Nanobody design against ribonuclease VapC

The target is VapC, a bacterial ribonuclease. Its binding site is mostly helical and mixes hydrophobic side chains with polar and charged ones. The binder is a 113-residue nanobody, numbered sequentially rather than by an antibody scheme. All structures and shifts in binding are computed predictions, unconfirmed by measurement.

Target sequence: MKYMDASALVPLIVAEPGSRLAQAWLLEDDHVVTWAWTRTEITSAIERRAREGALTRRQRRTVLDRLRSFAAGWDEVIDVLSVRARANAVLARHPLRAADAGQLGAALLVNEQLSDPLVFLCLDQRLSDAAEREGLGVADTGD

Starting binder: QVQLQESGGGLVQAGGSLRLSCAASGNSISDYVMGWYRQAPGKEREFVAAIFFGDTTYYADSVKGRFTISRDNAKNTVYLQMNSLKPEDTAVYYCASILGRYWGQGTQVTVSS

Computed backbone of the complex, before any changes:
């Protein structure tokens, strides 16, 4: 089981830099956990690409259908108030955006129920560093 | 939802070739990351191959260079071409949608020495 942030999931759906790394992560362990807002963040990323002309109308529809199929297979943290409490705490400790704090807060909530550190996967080094400082496992992508 | 049916398994001599097919009904396989897994008697299920969106492929080290995953979206079918087969390739082979949790019933492949 691993937590995947929106930045780790977007490359699986839309071909872009980081796709090969995200694919390898998925194949190592396909028991994926994320949280309720992650799908909205991914939708935002898709719609932005469409507005900027990086996706045609047909490609946008295809990618949204892929997101639907993919999301049906992952597990979601849905206890938004518990995630918010942890997100607020990590914002006091780390220079994160609110969306990143939500991801980290959700992962910390899940981690509390585990014997070993939950692995947190994302493509943002600042968020990965914060996750490690909070006691989560992270991918070794080199220094 | 999707239903998956494997075919093309059988008995083959070492060094031989076999092509497995995975026919899907329901949703299009173009909406899923598709893969093959195998399970030998008394062993855990193991990953064999996957095909991602844009037809990027991945293989387990034990089958690289010998097996090829492909798909035909018009036929809603995934294939596994298995060449240079070895006795250790003997297993039940399963087609699956990665993350989608859809599995075929499996097809037996037996490689005799």
């Amino acid at each position: 089981m691993k937590y995947m942030d929106a930045s780790a999931l977007v490359p699986l759906i839309v071909a872009e830099p980081g796709s090969r790394l995200a694919q390898a992560w998925l194949l190592e362990d396909d028991h994926v956990v994320t949280w309720a807002w992650t799908r909205t963040e991914i939708t935002s990323a898709i719609e932005r690409r469409a507005r900027e002309g990086a996706l045609t109308r047909r490609q946008r529809r295809t990618v949204l259908d892929r997101l639907r199929s993919f999301a049906a297979g992952w597990d979601e943290v849905i206890d938004v108030l518990s995630v918010r409490a942890r997100a607020n705490a990590v914002l006091a400790r780390h220079p994160l955006r609110a969306a990143d704090a939500g991801q980290l807060g959700a992962a910390l909530l899940v981690n509390e129920q585990l014997s070993d550190p939950l692995v947190f996967l994302c493509l943002d080094q600042r968020l990965s560093d914060a996750a490690e400082r909070e006691g989560l496992g992270v991918a070794d992508t080199g220094d | 939802q999707v239903q998956l049916q494997e075919s093309g398994g059988g008995l083959v001599q070492a060094g031989g070739s076999l092509r497995l097919s995975c026919a899907a009904s329901g949703n299009s396989i173009s909406d899923y990351v598709m893969g093959w897994y195998r399970q030998a008697p008394g062993k855990e299920r193991e990953f064999v191959a996957a095909i991602f969106f844009g037809d990027t492929t991945y293989y387990a080290d034990s089958v690289k260079g010998r097996f090829t995953i492909s798909r035909d979206n018009a036929k809603n079918t995934v294939y596994l071409q298995m060449n240079s087969l070895k006795p250790e390739d003997t297993a039940v082979y399963y087609c699956a949608s990665i993350l989608g949790r859809y599995w075929g019933q499996g097809t037996q492949v037996t490689v005799s020495s």

Each mutant is built on, and compared with, the incumbent: the best design so far. Changed residues always belong to the binder.

1. F52→L changes a CDR2 ring that rests on target Q23, L26 and L27. Checked in silico, it looks like a large downgrade and is dropped. No reliable binding pose emerges, perhaps because leucine cannot cover the surface that the ring does.

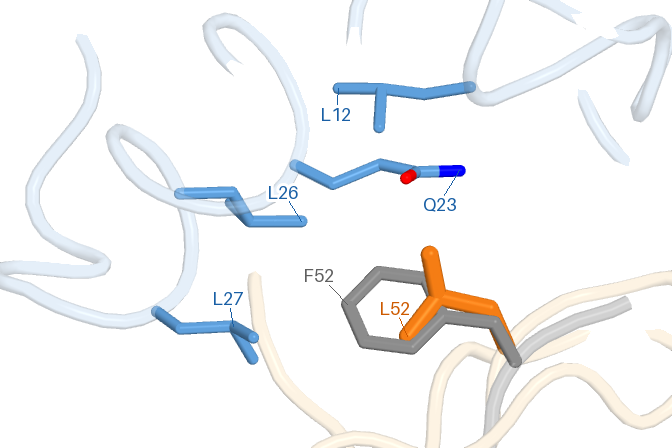
F52→L with target L12, Q23, L26 and L27 (old side chain gray, new one orange, target residues blue). The close-ups each come from a single predicted structure, whose polar contacts are dashed; the discussion ignores those that don't recur across predictions.

2. Y58→H replaces a CDR2 tyrosine that hydrogen-bonds to the backbone of target R20 and lies against Q23 and L27. The predicted interaction is strengthened, and this mutant becomes the incumbent. Histidine touches the same residues but hydrogen-bonds to target Q23, while binder F53 gains contact with target F70. The smaller ring may place its polar atoms more comfortably along this helix.

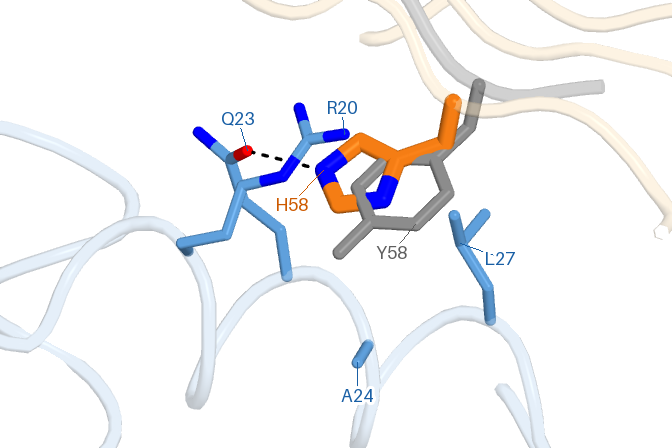
Y58→H with target R20, Q23, A24 and L27.

3. G54→D adds a side chain at a CDR2 position with no steady target contact. Binding is expected to be essentially unaffected, so the incumbent stays. The aspartate only grazes target Q23, probably too lightly to matter.

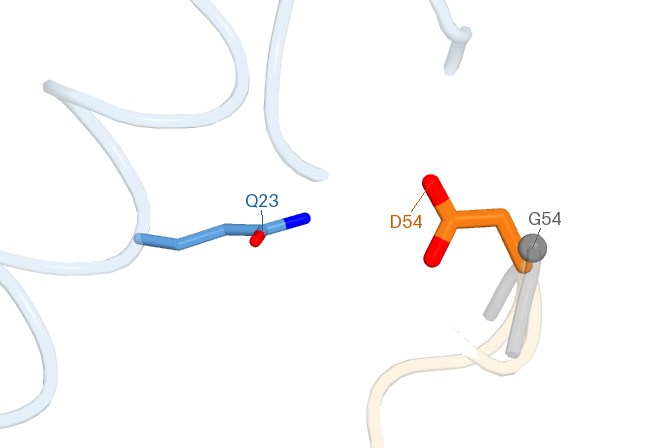
G54→D with target Q23.

4. D31→L replaces a CDR1 aspartate that brushes target S69. The mutant behaves in the model as an improved binder and is carried forward. Leucine settles against target D65. The aspartate sat near that acidic residue in the starting design, so relief of charge repulsion and added packing are both plausible reasons.

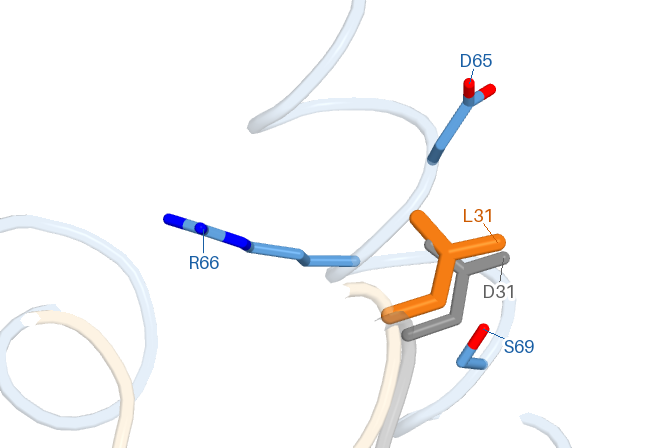
D31→L with target D65, R66 and S69.

5. The binder is altered by A50→S and F52→S in CDR2 and R101→Y in CDR3. In the incumbent, A50 touches target L27, F52 covers target L12, Q23, L26 and L27, and R101 hydrogen-bonds to the backbone of target A72. The predicted grip is greatly loosened, and the changes are discarded. The mutant cannot be placed with confidence. Small polar serines probably suit the target's leucines poorly, though no single change can be blamed.

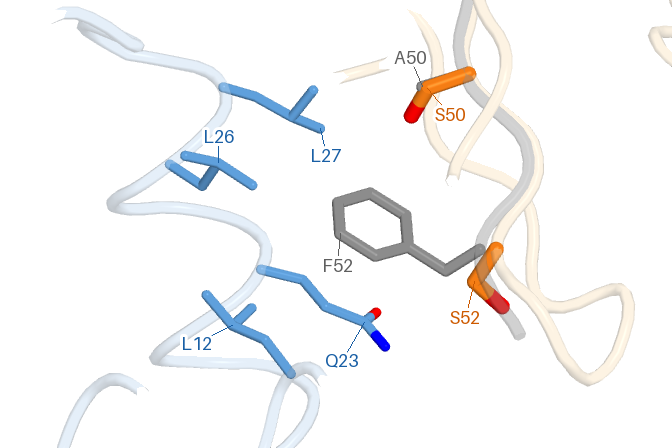
F52→S and A50→S, laid onto the earlier design's pose, with target L12, Q23, L26 and L27.

6. L31→Y, F52→I and L99→V span all three CDRs. L31 lies against target D65, and F52 against the target's leucines and Q23. L99 touches target L26, V32, F70 and G73, and its backbone hydrogen-bonds to target D30. Once these changes are made, the binder is predicted to bind far more loosely, so the incumbent stays. Y31 hydrogen-bonds to target D65 and reaches R66, but I52 loses target L12 and L26. V99 gives up target V32 and D30 while gaining W74, and binder T57 loses its backbone bond to target R20. Reduced hydrophobic coverage may outweigh the gains.

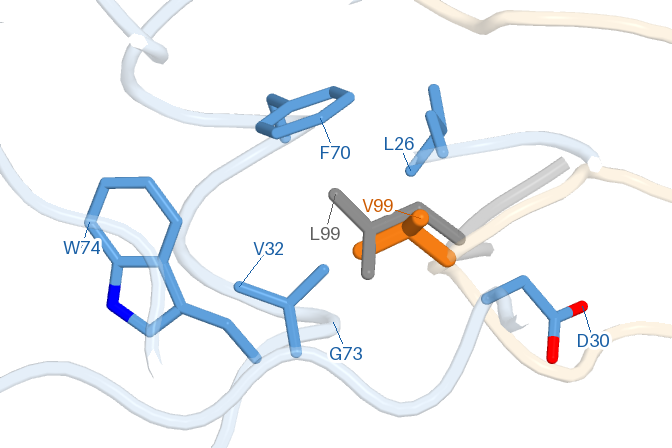
L99→V with target L26, D30, V32, F70, G73 and W74.

7. S30→A and V33→T in CDR1 come with F52→I. S30 skims target R66, V33 rests on target F70, and F52 covers the target's leucine patch. Checked in silico, the set looks like a severe downgrade and is dropped. There is no dependable pose to inspect. Losing the ring is a likely contributor, although a hydroxyl beside target F70 could also cost something.

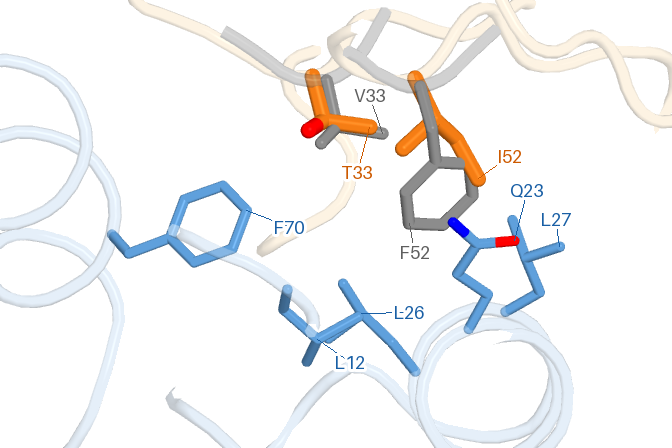
F52→I and V33→T with target L12, Q23, L26, L27 and F70.

8. L31→F enlarges the CDR1 residue lying against target D65. In this mutant the modelled interaction is weakened, and leucine is kept. Phenylalanine touches the same residue, so the contacts do not explain the loss.

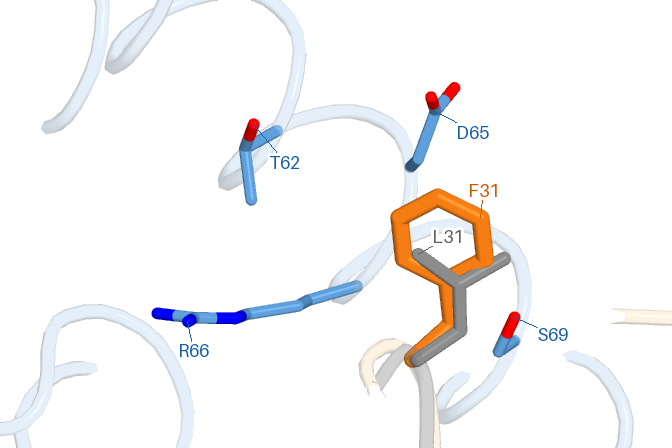
L31→F with target T62, D65, R66 and S69.

9. V33→I in CDR1 joins L99→Q and G100→N in CDR3. V33 touches target F70, L99 engages target L26, D30, V32, F70 and G73, and G100 has no steady partner. Binding is expected to be favoured, and the mutant becomes the incumbent. I33 and Q99 both lie against target F70. Target S69 now forms hydrogen bonds with Q99, with the backbone of binder L31 and, through its own backbone, with N100. Binder R101 gains target D30 and H31, while binder F53 loses target F70. The new polar bonds may more than repay the lost packing, but the changes' contributions cannot be separated.

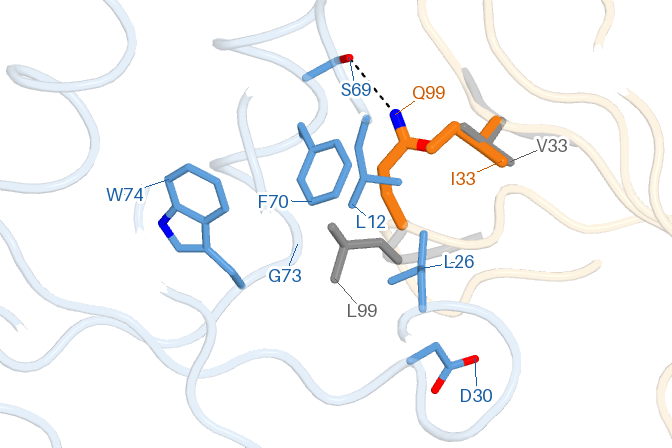
L99→Q and V33→I with target L12, L26, D30, S69, F70, G73 and W74.

10. T56→I replaces a CDR2 threonine resting on target Q23. The mutant behaves as an improved binder in the prediction and is carried forward. Isoleucine only brushes target S19, R20 and Q23, which hardly explains the gain. The benefit may be indirect: binder Q99 now touches target L26 and hydrogen-bonds with target D30 and F70, although binder F53, I98 and R101 each lose some packing.

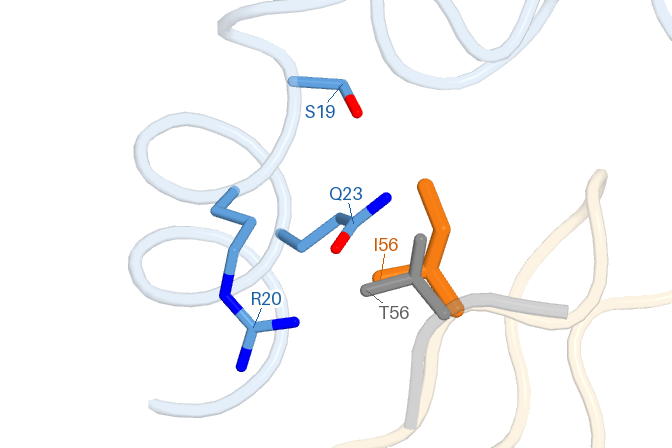
T56→I with target S19, R20 and Q23.

11. The binder is altered by F52→Y, adding a hydroxyl to the ring that covers target L12, Q23, L26 and L27. Its computed grip is sharply loosened, and phenylalanine stays. Tyrosine hydrogen-bonds to the backbone of target Q23 but leaves L26. Binder H58 also loses its packing against target Q23, and binder I98 against target L26. Accommodating the hydroxyl seems to disturb the fit by more than the bond repays.

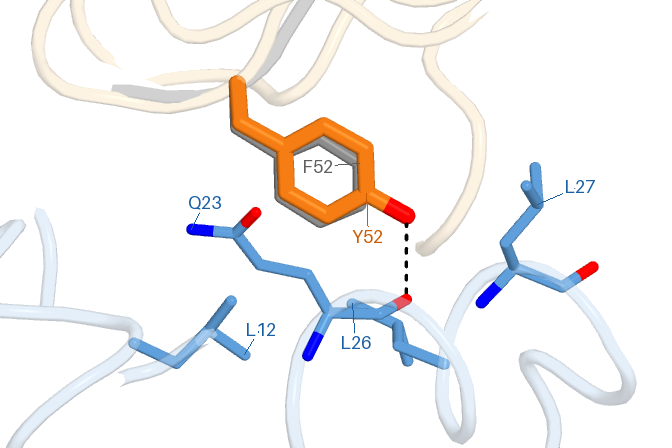
F52→Y with target L12, Q23, L26 and L27.

12. F52→V puts a short, branched side chain in place of the ring on that same patch. With valine in place, the binder is predicted to bind much more loosely, and the change is dropped. Valine reaches only target Q23, and among other shifts binder I33 loses target F70. Hydrophobic character is apparently not enough without the ring's reach.

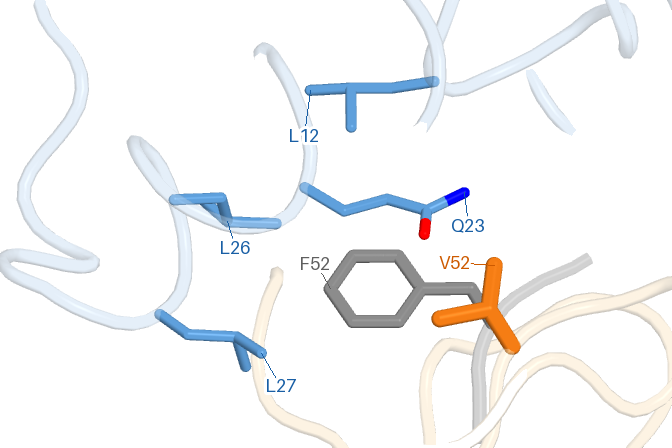
F52→V with target L12, Q23, L26 and L27.

13. I33→R changes the CDR1 residue resting on target F70. Checked in silico, it looks like a major downgrade, so isoleucine stays. Arginine still touches target F70, and the contacts alone do not account for the result. The cost of placing a long, charged side chain in hydrophobic surroundings is a plausible cause.

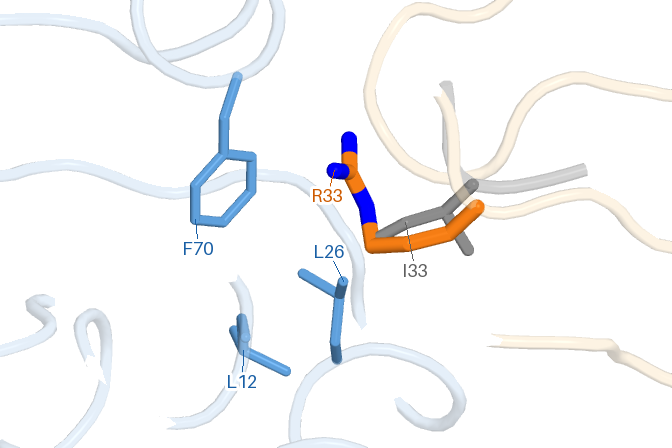
I33→R with target L12, L26 and F70.

14. F53→Y adds a hydroxyl to the CDR2 ring lying against target I13 and R66. The predicted interaction is weakened, and the incumbent stands. Tyrosine keeps both partners and adds target L12. However, binder L31 loses its bond to target S69, and binder Q99 loses target L26 and D30, suggesting that the larger ring nudges the other loops out of place.

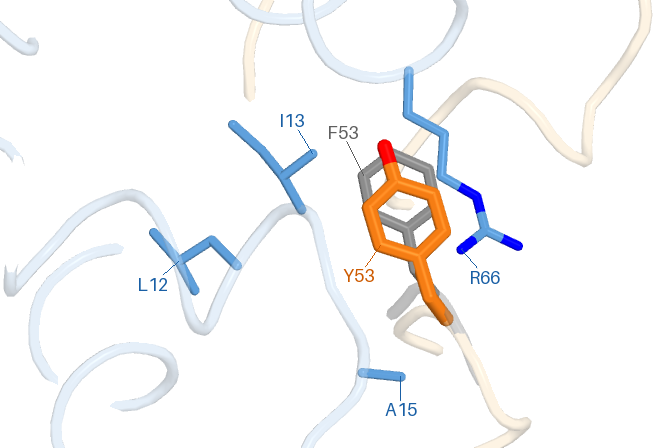
F53→Y with target L12, I13, A15 and R66.

15. F52→R, G54→E and N100→D introduce charges into CDR2 and CDR3. F52 covers the target's leucine patch, G54 grazes target A15 and R66, and N100 hydrogen-bonds to the backbone of target S69. Binding is expected to be strongly disfavoured, and none of the changes is kept. No trustworthy pose is found. Arginine probably suits the leucines badly, and an aspartate side chain cannot donate a hydrogen bond as asparagine can, but neither effect is isolated.

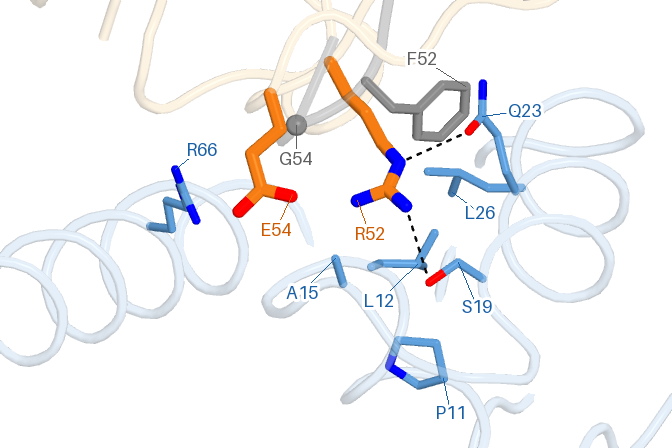
F52→R and G54→E with target P11, L12, A15, S19, Q23, L26 and R66.

16. F53→A removes the ring that lies against target I13 and R66. The mutant behaves in the model as a badly compromised binder and is discarded. Alanine only skims target I13, A15 and R66. New contacts from binder S30 to target R66 and from binder H58 to target R20 apparently cannot replace the surface that the ring buried.

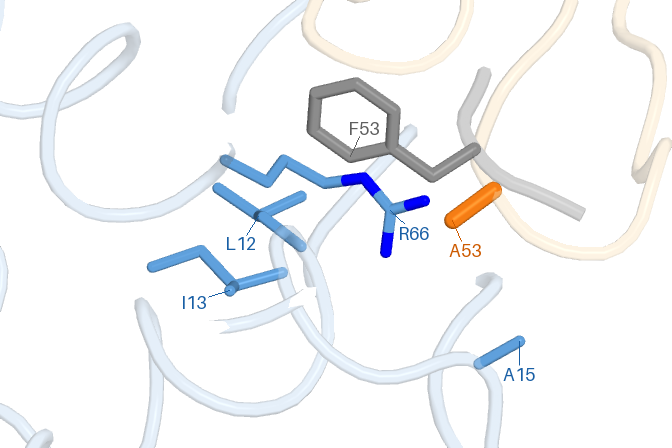
F53→A with target L12, I13, A15 and R66.

The best design is mutant 10, carrying D31→L, V33→I, T56→I, Y58→H, L99→Q and G100→N. It is predicted to bind far better than the starting design, with a confidently modelled interface.

Final binder: QVQLQESGGGLVQAGGSLRLSCAASGNSISLYIMGWYRQAPGKEREFVAAIFFGDITHYADSVKGRFTISRDNAKNTVYLQMNSLKPEDTAVYYCASIQNRYWGQGTQVTVSS

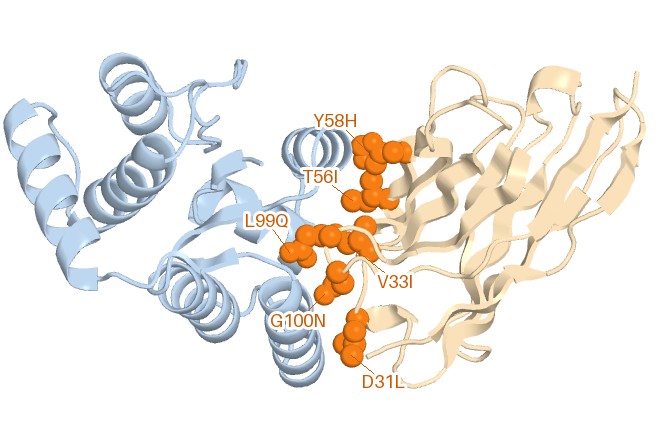
The final complex, with the target pale blue, the binder pale orange and side chains that differ from the start as orange spheres.

Against this target, the predictions favour a hydrophobic centre built on two CDR2 phenylalanines. Binder F52 covers target L12, Q23, L26 and L27, and every mutant that replaces it fares far worse, even with leucine or tyrosine. Binder F53 covers target I13 and R66, where tyrosine is a loss and alanine a large one. Binder I33 adds nonpolar contact with target F70. Binder F47 and I98, never varied, lie against target L27 and L26 respectively.

Around that centre, the predictions favour leucine over aspartate or phenylalanine at binder position 31, isoleucine at 56, and histidine at 58, bonded to target Q23. In CDR3, the amides Q99 and N100 hydrogen-bond to the target backbone at S69, F70 and G73, though they are supported only as a set with I33. Binder R101 forms a salt bridge with target D30. The changes to avoid are shrinking either central ring, adding a hydroxyl to it, or putting a charge against the target's hydrophobic patch.